Biochemist: The target is the ribonuclease P protein component from candidate phyla bacteria: MLAKENRLKKKNDFARVMASGGMAGGPWLVLRFVKNQLEVSRAGFVCSKKTAKRAVDRNRIKRQLRESMRRVWLEMATGYDLVLIVRTPLMGQPFDEIQAALEKLLKKARLLKNNN

The starting binder is a nanobody: QVQLVESGGGSVQAGGSLRLSCAASGNIDIIDIMGWFRQGPGKEREGVASIIADNGKTYYTDSVKGRFTISQDNAKNTIYLQMNSLKPEDTAMYFCAGFNMGGLEGDDNEYDIYWGRGTQVTVSS

Structure prediction before any mutation:
Amino acid sequence: MLAKENRLKKKNDFARVMASGGMAGGPWLVLRFVKNQLEVSRAGFVCSKKTAKRAVDRNRIKRQLRESMRRVWLEMATGYDLVLIVRTPLMGQPFDEIQAALEKLLKKARLLKNNN
Amino acid sequence: QVQLVESGGGSVQAGGSLRLSCAASGNIDIIDIMGWFRQGPGKEREGVASIIADNGKTYYTDSVKGRFTISQDNAKNTIYLQMNSLKPEDTAMYFCAGFNMGGLEGDDNEYDIYWGRGTQVTVSS
Repeated sequence: MLAKENRLKKKNDFARVMASGGMAGGPWLVLRFVKNQLEVSRAGFVCSKKTAKRAVDRNRIKRQLRESMRRVWLEMATGYDLVLIVRTPLMGQPFDEIQAALEKLLKKARLLKNNN
Repeated sequence: QVQLVESGGGSVQAGGSLRLSCAASGNIDIIDIMGWFRQGPGKEREGVASIIADNGKTYYTDSVKGRFTISQDNAKNTIYLQMNSLKPEDTAMYFCAGFNMGGLEGDDNEYDIYWGRGTQVTVSS
């Protein structure tokens, strides 16, 4: 689970990321990201009702993404606000595939400290 | 349960202007943020501008700052995108989006997104 200071929660911050953030897309996830003025990075996770009708399914995928992000957190660049948007093909995939998809997007966005 | 309908797209020459409208209907009280997104040929959908419904604060992507203005008319449940000094690279399908930021429970990052069908903007050189 991400620490409280690493969670993106405020409307102002979300609106800024969605309007002005950079983007990396994949078949399972879309990542939006923008520099912030903090010493830490923050992440938010989006799964729409159109993507997964049942709340239990949305909560499950968000929990899997939060854990995936936690596992890579120390390797991430600092000072970014991120929003991860779930796409339908992600639903029901094994956790290790979800984690790999997340890591690939972070590399594509050049958000890893060792982004080789 | 939320419907977003864009209008105002079309073809203009570079340097021209267009005004897009997005009318929201249905259970609109749950929408915290409205925004405009665009998708050009062979590109991924990108953000353009957003506005926070209850306080009117706005944000813009760098490539449109000073040229585009997002605004809202709460009496009509409509947002607008005034696009001035249009460039060929602004050519895209423009989408209205509404965001519900998870409301009353305060659960971390439980957002919903509602999309319009899009309106085409074509800027010729």

Where does it sit?

Structural biologist: With each chain numbered sequentially, not by an antibody scheme, CDR1 and CDR2 meet the target helix carrying K11, N12, F14 and A15. CDR3 reaches from that helix to the strand around target V46. All structures and binding effects here are computed predictions, not laboratory measurements.

Biochemist: With the starting design as the reference, what does I52Y+N109V do?

Structural biologist: It brings a large predicted loss. Binder I52 rests against target K11, N12 and A15, while binder N109 only grazes target K62 and R66. The mutant cannot be placed reliably, so its contacts offer no explanation.

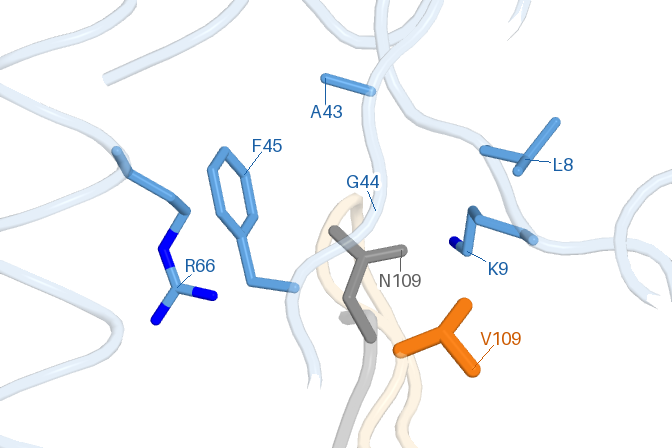
N109V overlaid on the reference pose near target F45 and R66, with the old side chain gray, the new orange and target residues blue. Dashes in these pictures mark polar contacts in a single prediction; only those that persist from model to model count as bonds in the text.

Biochemist: And E110L+I113F, in CDR3?

Structural biologist: Predicted binding is about unchanged. E110 skims target R58, N59 and K62, whereas leucine settles against C47 and K62. Binder F113 keeps target V46 and trades I85 for S48. Hydrogen bonds form to the target strand, but binder D112 loses its bond to target K49.

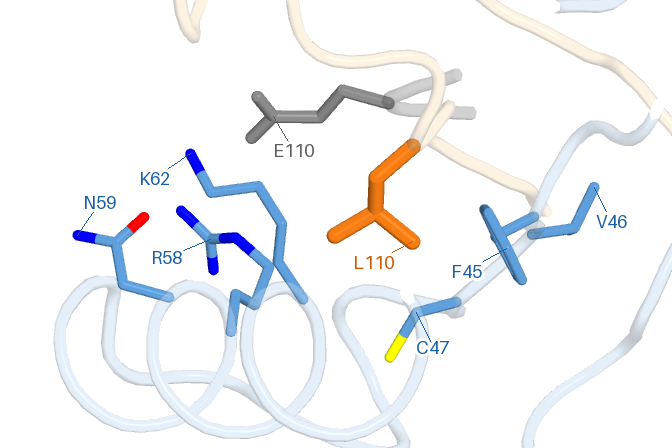
E110L beside target C47, R58 and K62.

Biochemist: What about N55G+I113Y?

Structural biologist: It is expected to hurt badly. Binder N55 hardly reaches target N12, and binder I113 lies on target V46 and I85. No dependable pose emerges, leaving the cause open.

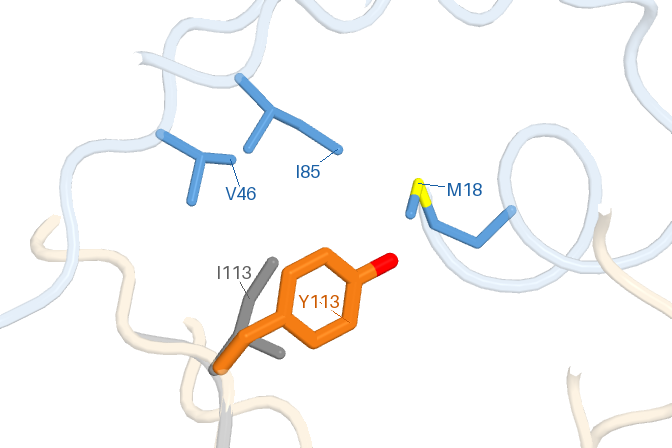
I113Y overlaid on the reference pose near target M18, V46 and I85.

Biochemist: How does I33N+D54E fare?

Structural biologist: It is predicted to weaken binding sharply. In the reference, I33 covers target K11, F14 and A15, and D54 forms a salt bridge with K11. Polar asparagine may suit that greasy patch poorly, though the mutant's placement is uncertain.

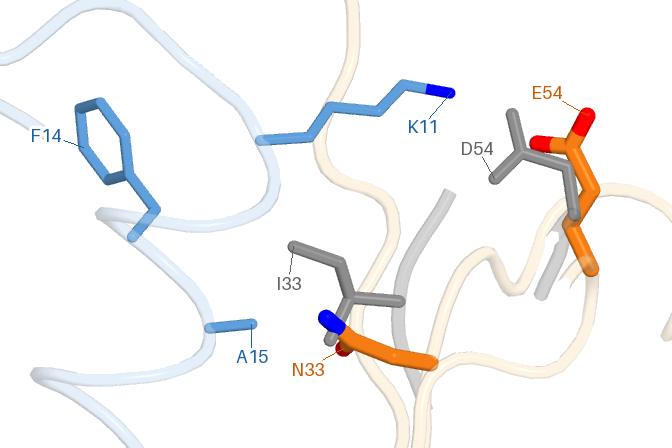
I33N+D54E with target K11, F14 and A15.

Biochemist: And the tyrosines together, I52Y+I113Y?

Structural biologist: Another large predicted loss. The isoleucines lie against the target's helix and strand respectively, and tyrosine may fit poorly at either. Without a trustworthy pose, that remains a guess.

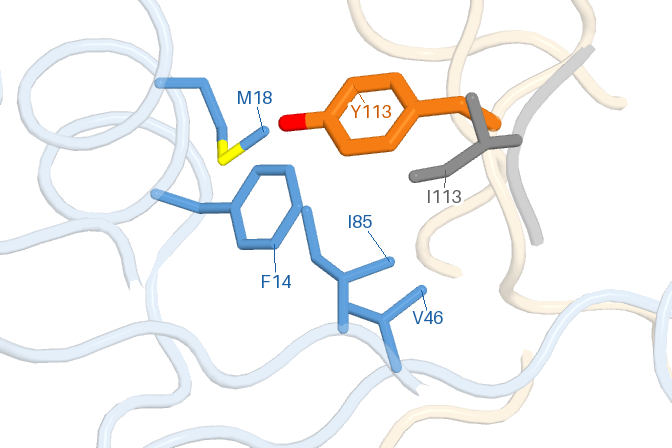
I113Y superimposed on the reference pose by target F14, M18, V46 and I85.

Biochemist: What does K57L+E110Q do?

Structural biologist: No real change is predicted. Binder position 57 still just brushes target N12, and Q110 stays as loosely engaged near target K62 as the glutamate.

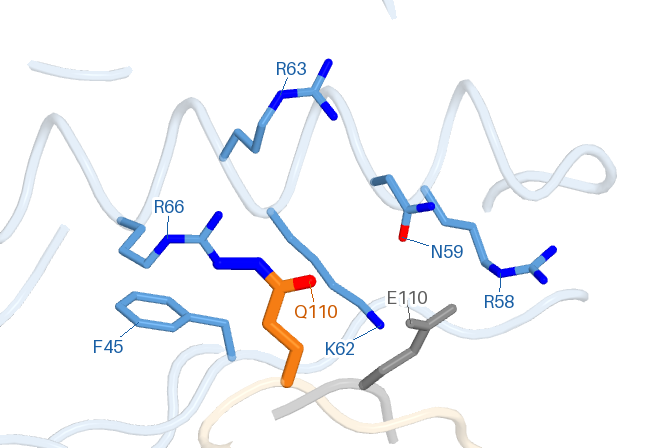
E110Q near target F45, N59 and K62.

Biochemist: And D54W+Y111W?

Structural biologist: That is expected to hurt. W54 leans on target K11 and A15 but gives up the salt bridge. Binder Y111 hydrogen-bonds to the target's L8 backbone and touches F14 and V46; tryptophan instead meets M18, V46 and I85. The whole pose shifts, perhaps to accommodate the bulk.

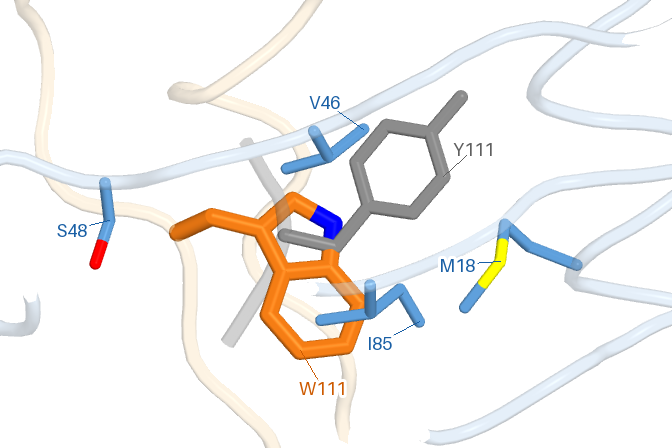
Y111W near target M18, V46 and I85, with the old binder laid onto the new pose.

Biochemist: What about N109D+E110M?

Structural biologist: A large predicted gain, and this mutant becomes the reference. Both positions go from marginal to engaged: D109 forms a salt bridge with target R66, and M110 nestles among target F45, C47, I61 and K62. Binder Y111 also gains backbone hydrogen bonds with target F45 and C47. Charge pairing beside a filled hydrophobic pocket is a plausible cause, but the mutations cannot be credited separately.

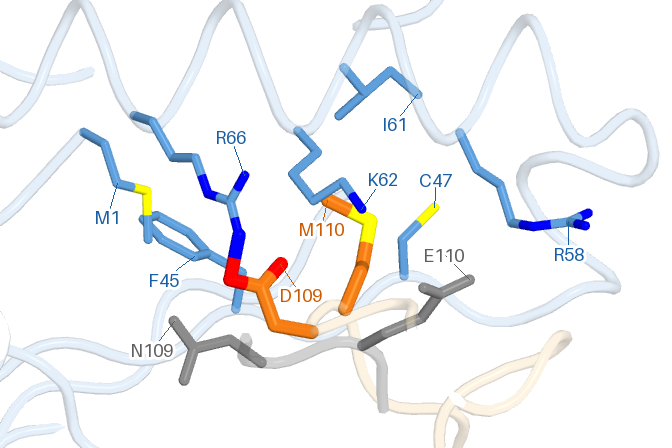
N109D+E110M among target F45, C47, I61, K62 and R66.

Biochemist: From there, what does I52S+D54Y do?

Structural biologist: It is predicted to weaken binding greatly. It removes a hydrophobic side chain and an acid that both meet target K11, but there is no reliable pose to show which matters.

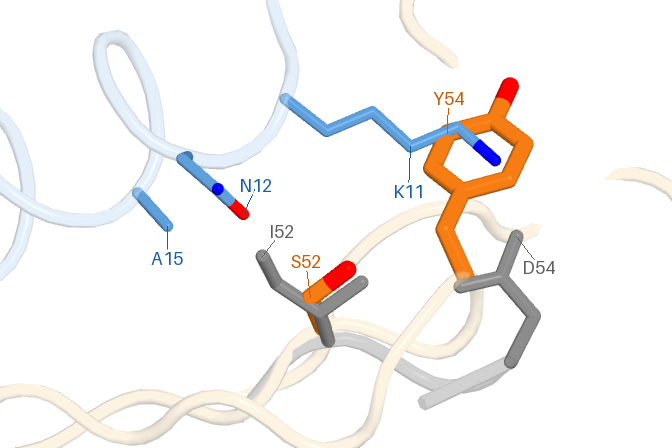
I52S+D54Y overlaid on the reference pose by target K11, N12 and A15.

Biochemist: And I52V+I113V?

Structural biologist: This is expected to help, and it becomes the reference. V52 keeps target K11 while easing off N12 and A15, and V113 adds target S48 to V46. Binder N55 now hydrogen-bonds to target N12. Smaller, still hydrophobic side chains may let the loops settle better.

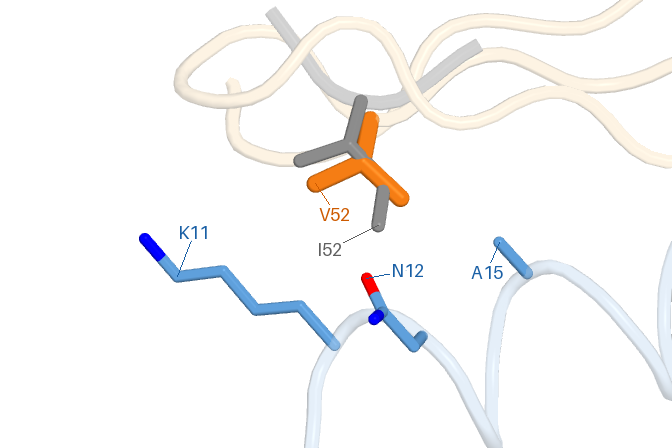
I52V beside target K11, N12 and A15.

Biochemist: How about D54S+L104E?

Structural biologist: The prediction is essentially level. Serine drops the salt bridge to target K11, and E104 loses leucine's contact with target R58 without finding a steady partner. The D54 bridge therefore looks dispensable.

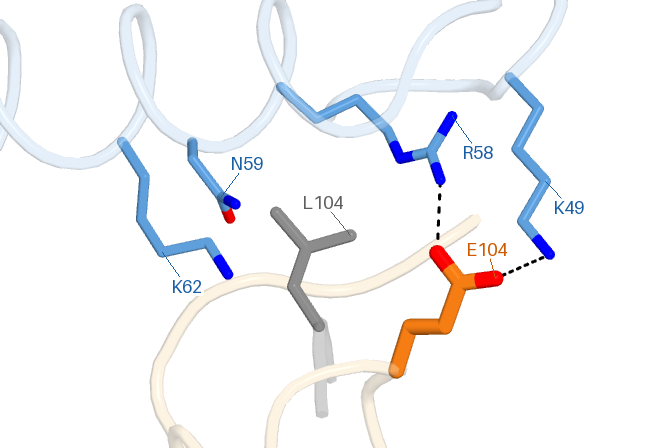
L104E near target K49, R58 and K62.

Biochemist: And K57N+Y111W?

Structural biologist: It is expected to be neutral. N57 gains a hydrogen bond to target N12. W111 loses the bond to target L8 but keeps the strand pairing and touches K11, F14 and V46. Tryptophan thus seems tolerable in this setting.

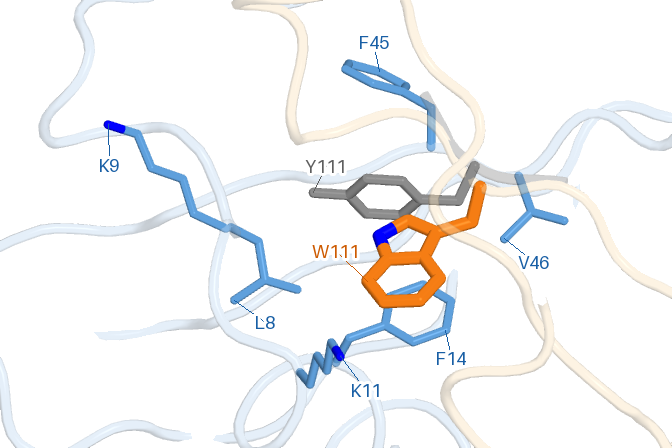
Y111W among target L8, K11, F14 and V46.

Biochemist: What does Y59M+D109E do?

Structural biologist: It gives a large predicted loss. Binder M59 still lies along target N12, A15 and R16 but lacks tyrosine's hydrogen bond to the N12 backbone. E109 keeps the bridge to target R66 and adds one to R7. These contacts don't explain so steep a drop.

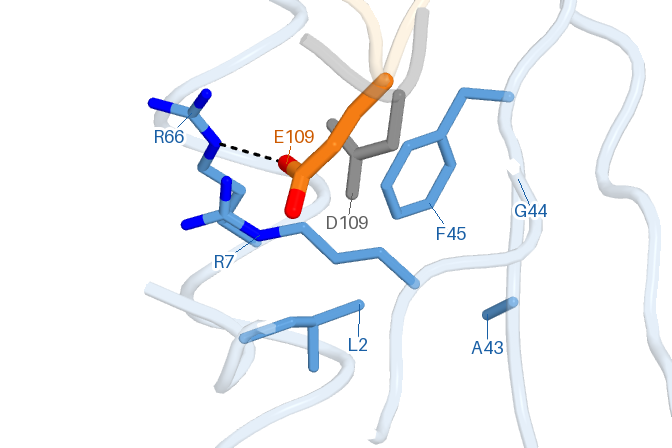
D109E with target R7, F45 and R66.

Biochemist: And D107Q+Y111N?

Structural biologist: Binding is predicted to weaken. Binder position 107 is peripheral before and after. N111 retains target F14 and the strand pairing but loses the L8 hydrogen bond, and it may fill the space less well than an aromatic ring.

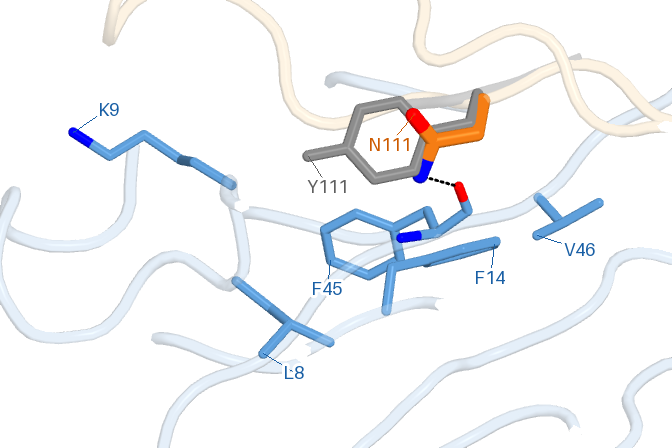
Y111N near target L8, F14 and F45.

Biochemist: What about F99M+Y111M?

Structural biologist: That is a predicted loss too. M99 keeps target M18 but lets go of F14. M111 touches target F14, M18 and V46, without the L8 bond. Aromatic rings may suit the surface around F14 better than flexible methionines.

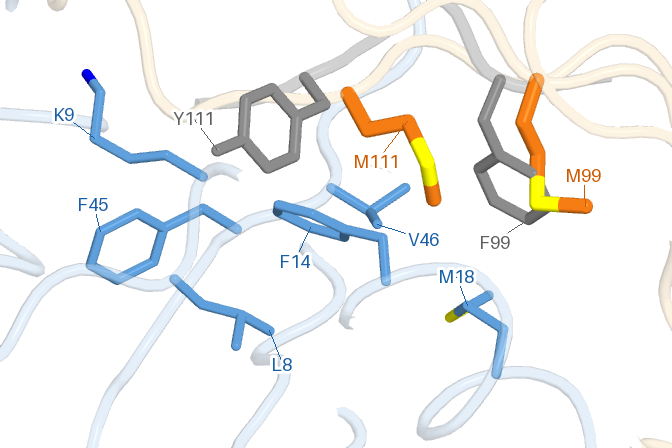
F99M+Y111M around target F14, M18 and V46.

Biochemist: And L104D+M110F?

Structural biologist: It is predicted to strengthen binding and becomes the reference. D104 turns a packing contact with target R58 into a salt bridge, which E104 does not make, so geometry probably matters alongside charge. F110 occupies methionine's pocket, perhaps more snugly. Salt bridges to target K62 and R66 pass from binder D108 to D107.

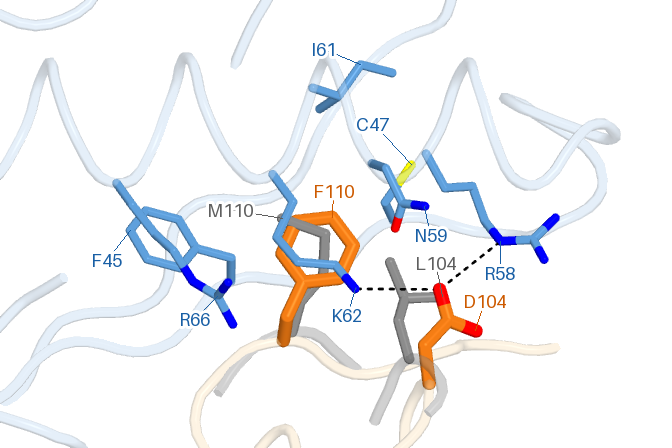
L104D+M110F among target F45, C47, R58, I61 and K62.

Biochemist: Which design comes out best overall?

Structural biologist: That one, with I52V+L104D+N109D+E110F+I113V relative to the start, a large predicted gain in all: QVQLVESGGGSVQAGGSLRLSCAASGNIDIIDIMGWFRQGPGKEREGVASIVADNGKTYYTDSVKGRFTISQDNAKNTIYLQMNSLKPEDTAMYFCAGFNMGGDEGDDDFYDVYWGRGTQVTVSS

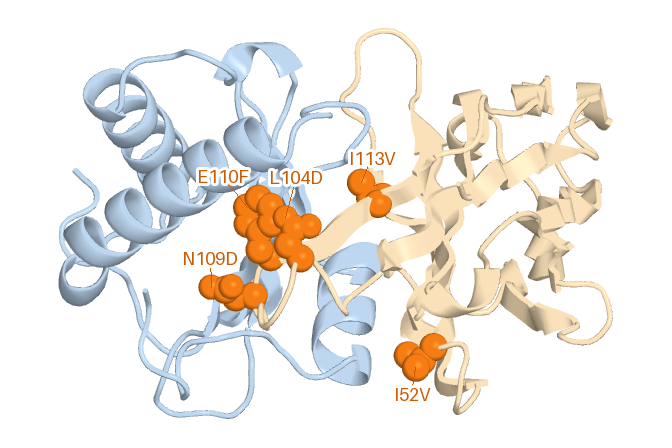
The final complex, target pale blue and binder pale orange, with side chains that differ from the start as orange spheres.

Biochemist: So what does this target want from a binder?

Structural biologist: The predictions favor an acidic CDR3 with a hydrophobic anchor. Aspartates at binder 104, 107 and 109 face target R58, K62 and R66, while phenylalanine or methionine at 110 sits against target F45, C47 and I61. The loop's backbone pairs with the target strand, and aromatics at binder 99 and 111 cover target F14. Small branched hydrophobics suit binder 52 and 113, and binder I33 and Y59 are worth keeping against the helix.

The predictions disfavor mutants with tyrosine at 52 or 113, serine at 52, asparagine at 33, aromatics at 54, valine or glutamate at 109, or no ring at 111. Because the mutations come in pairs, each single-position preference is an inference.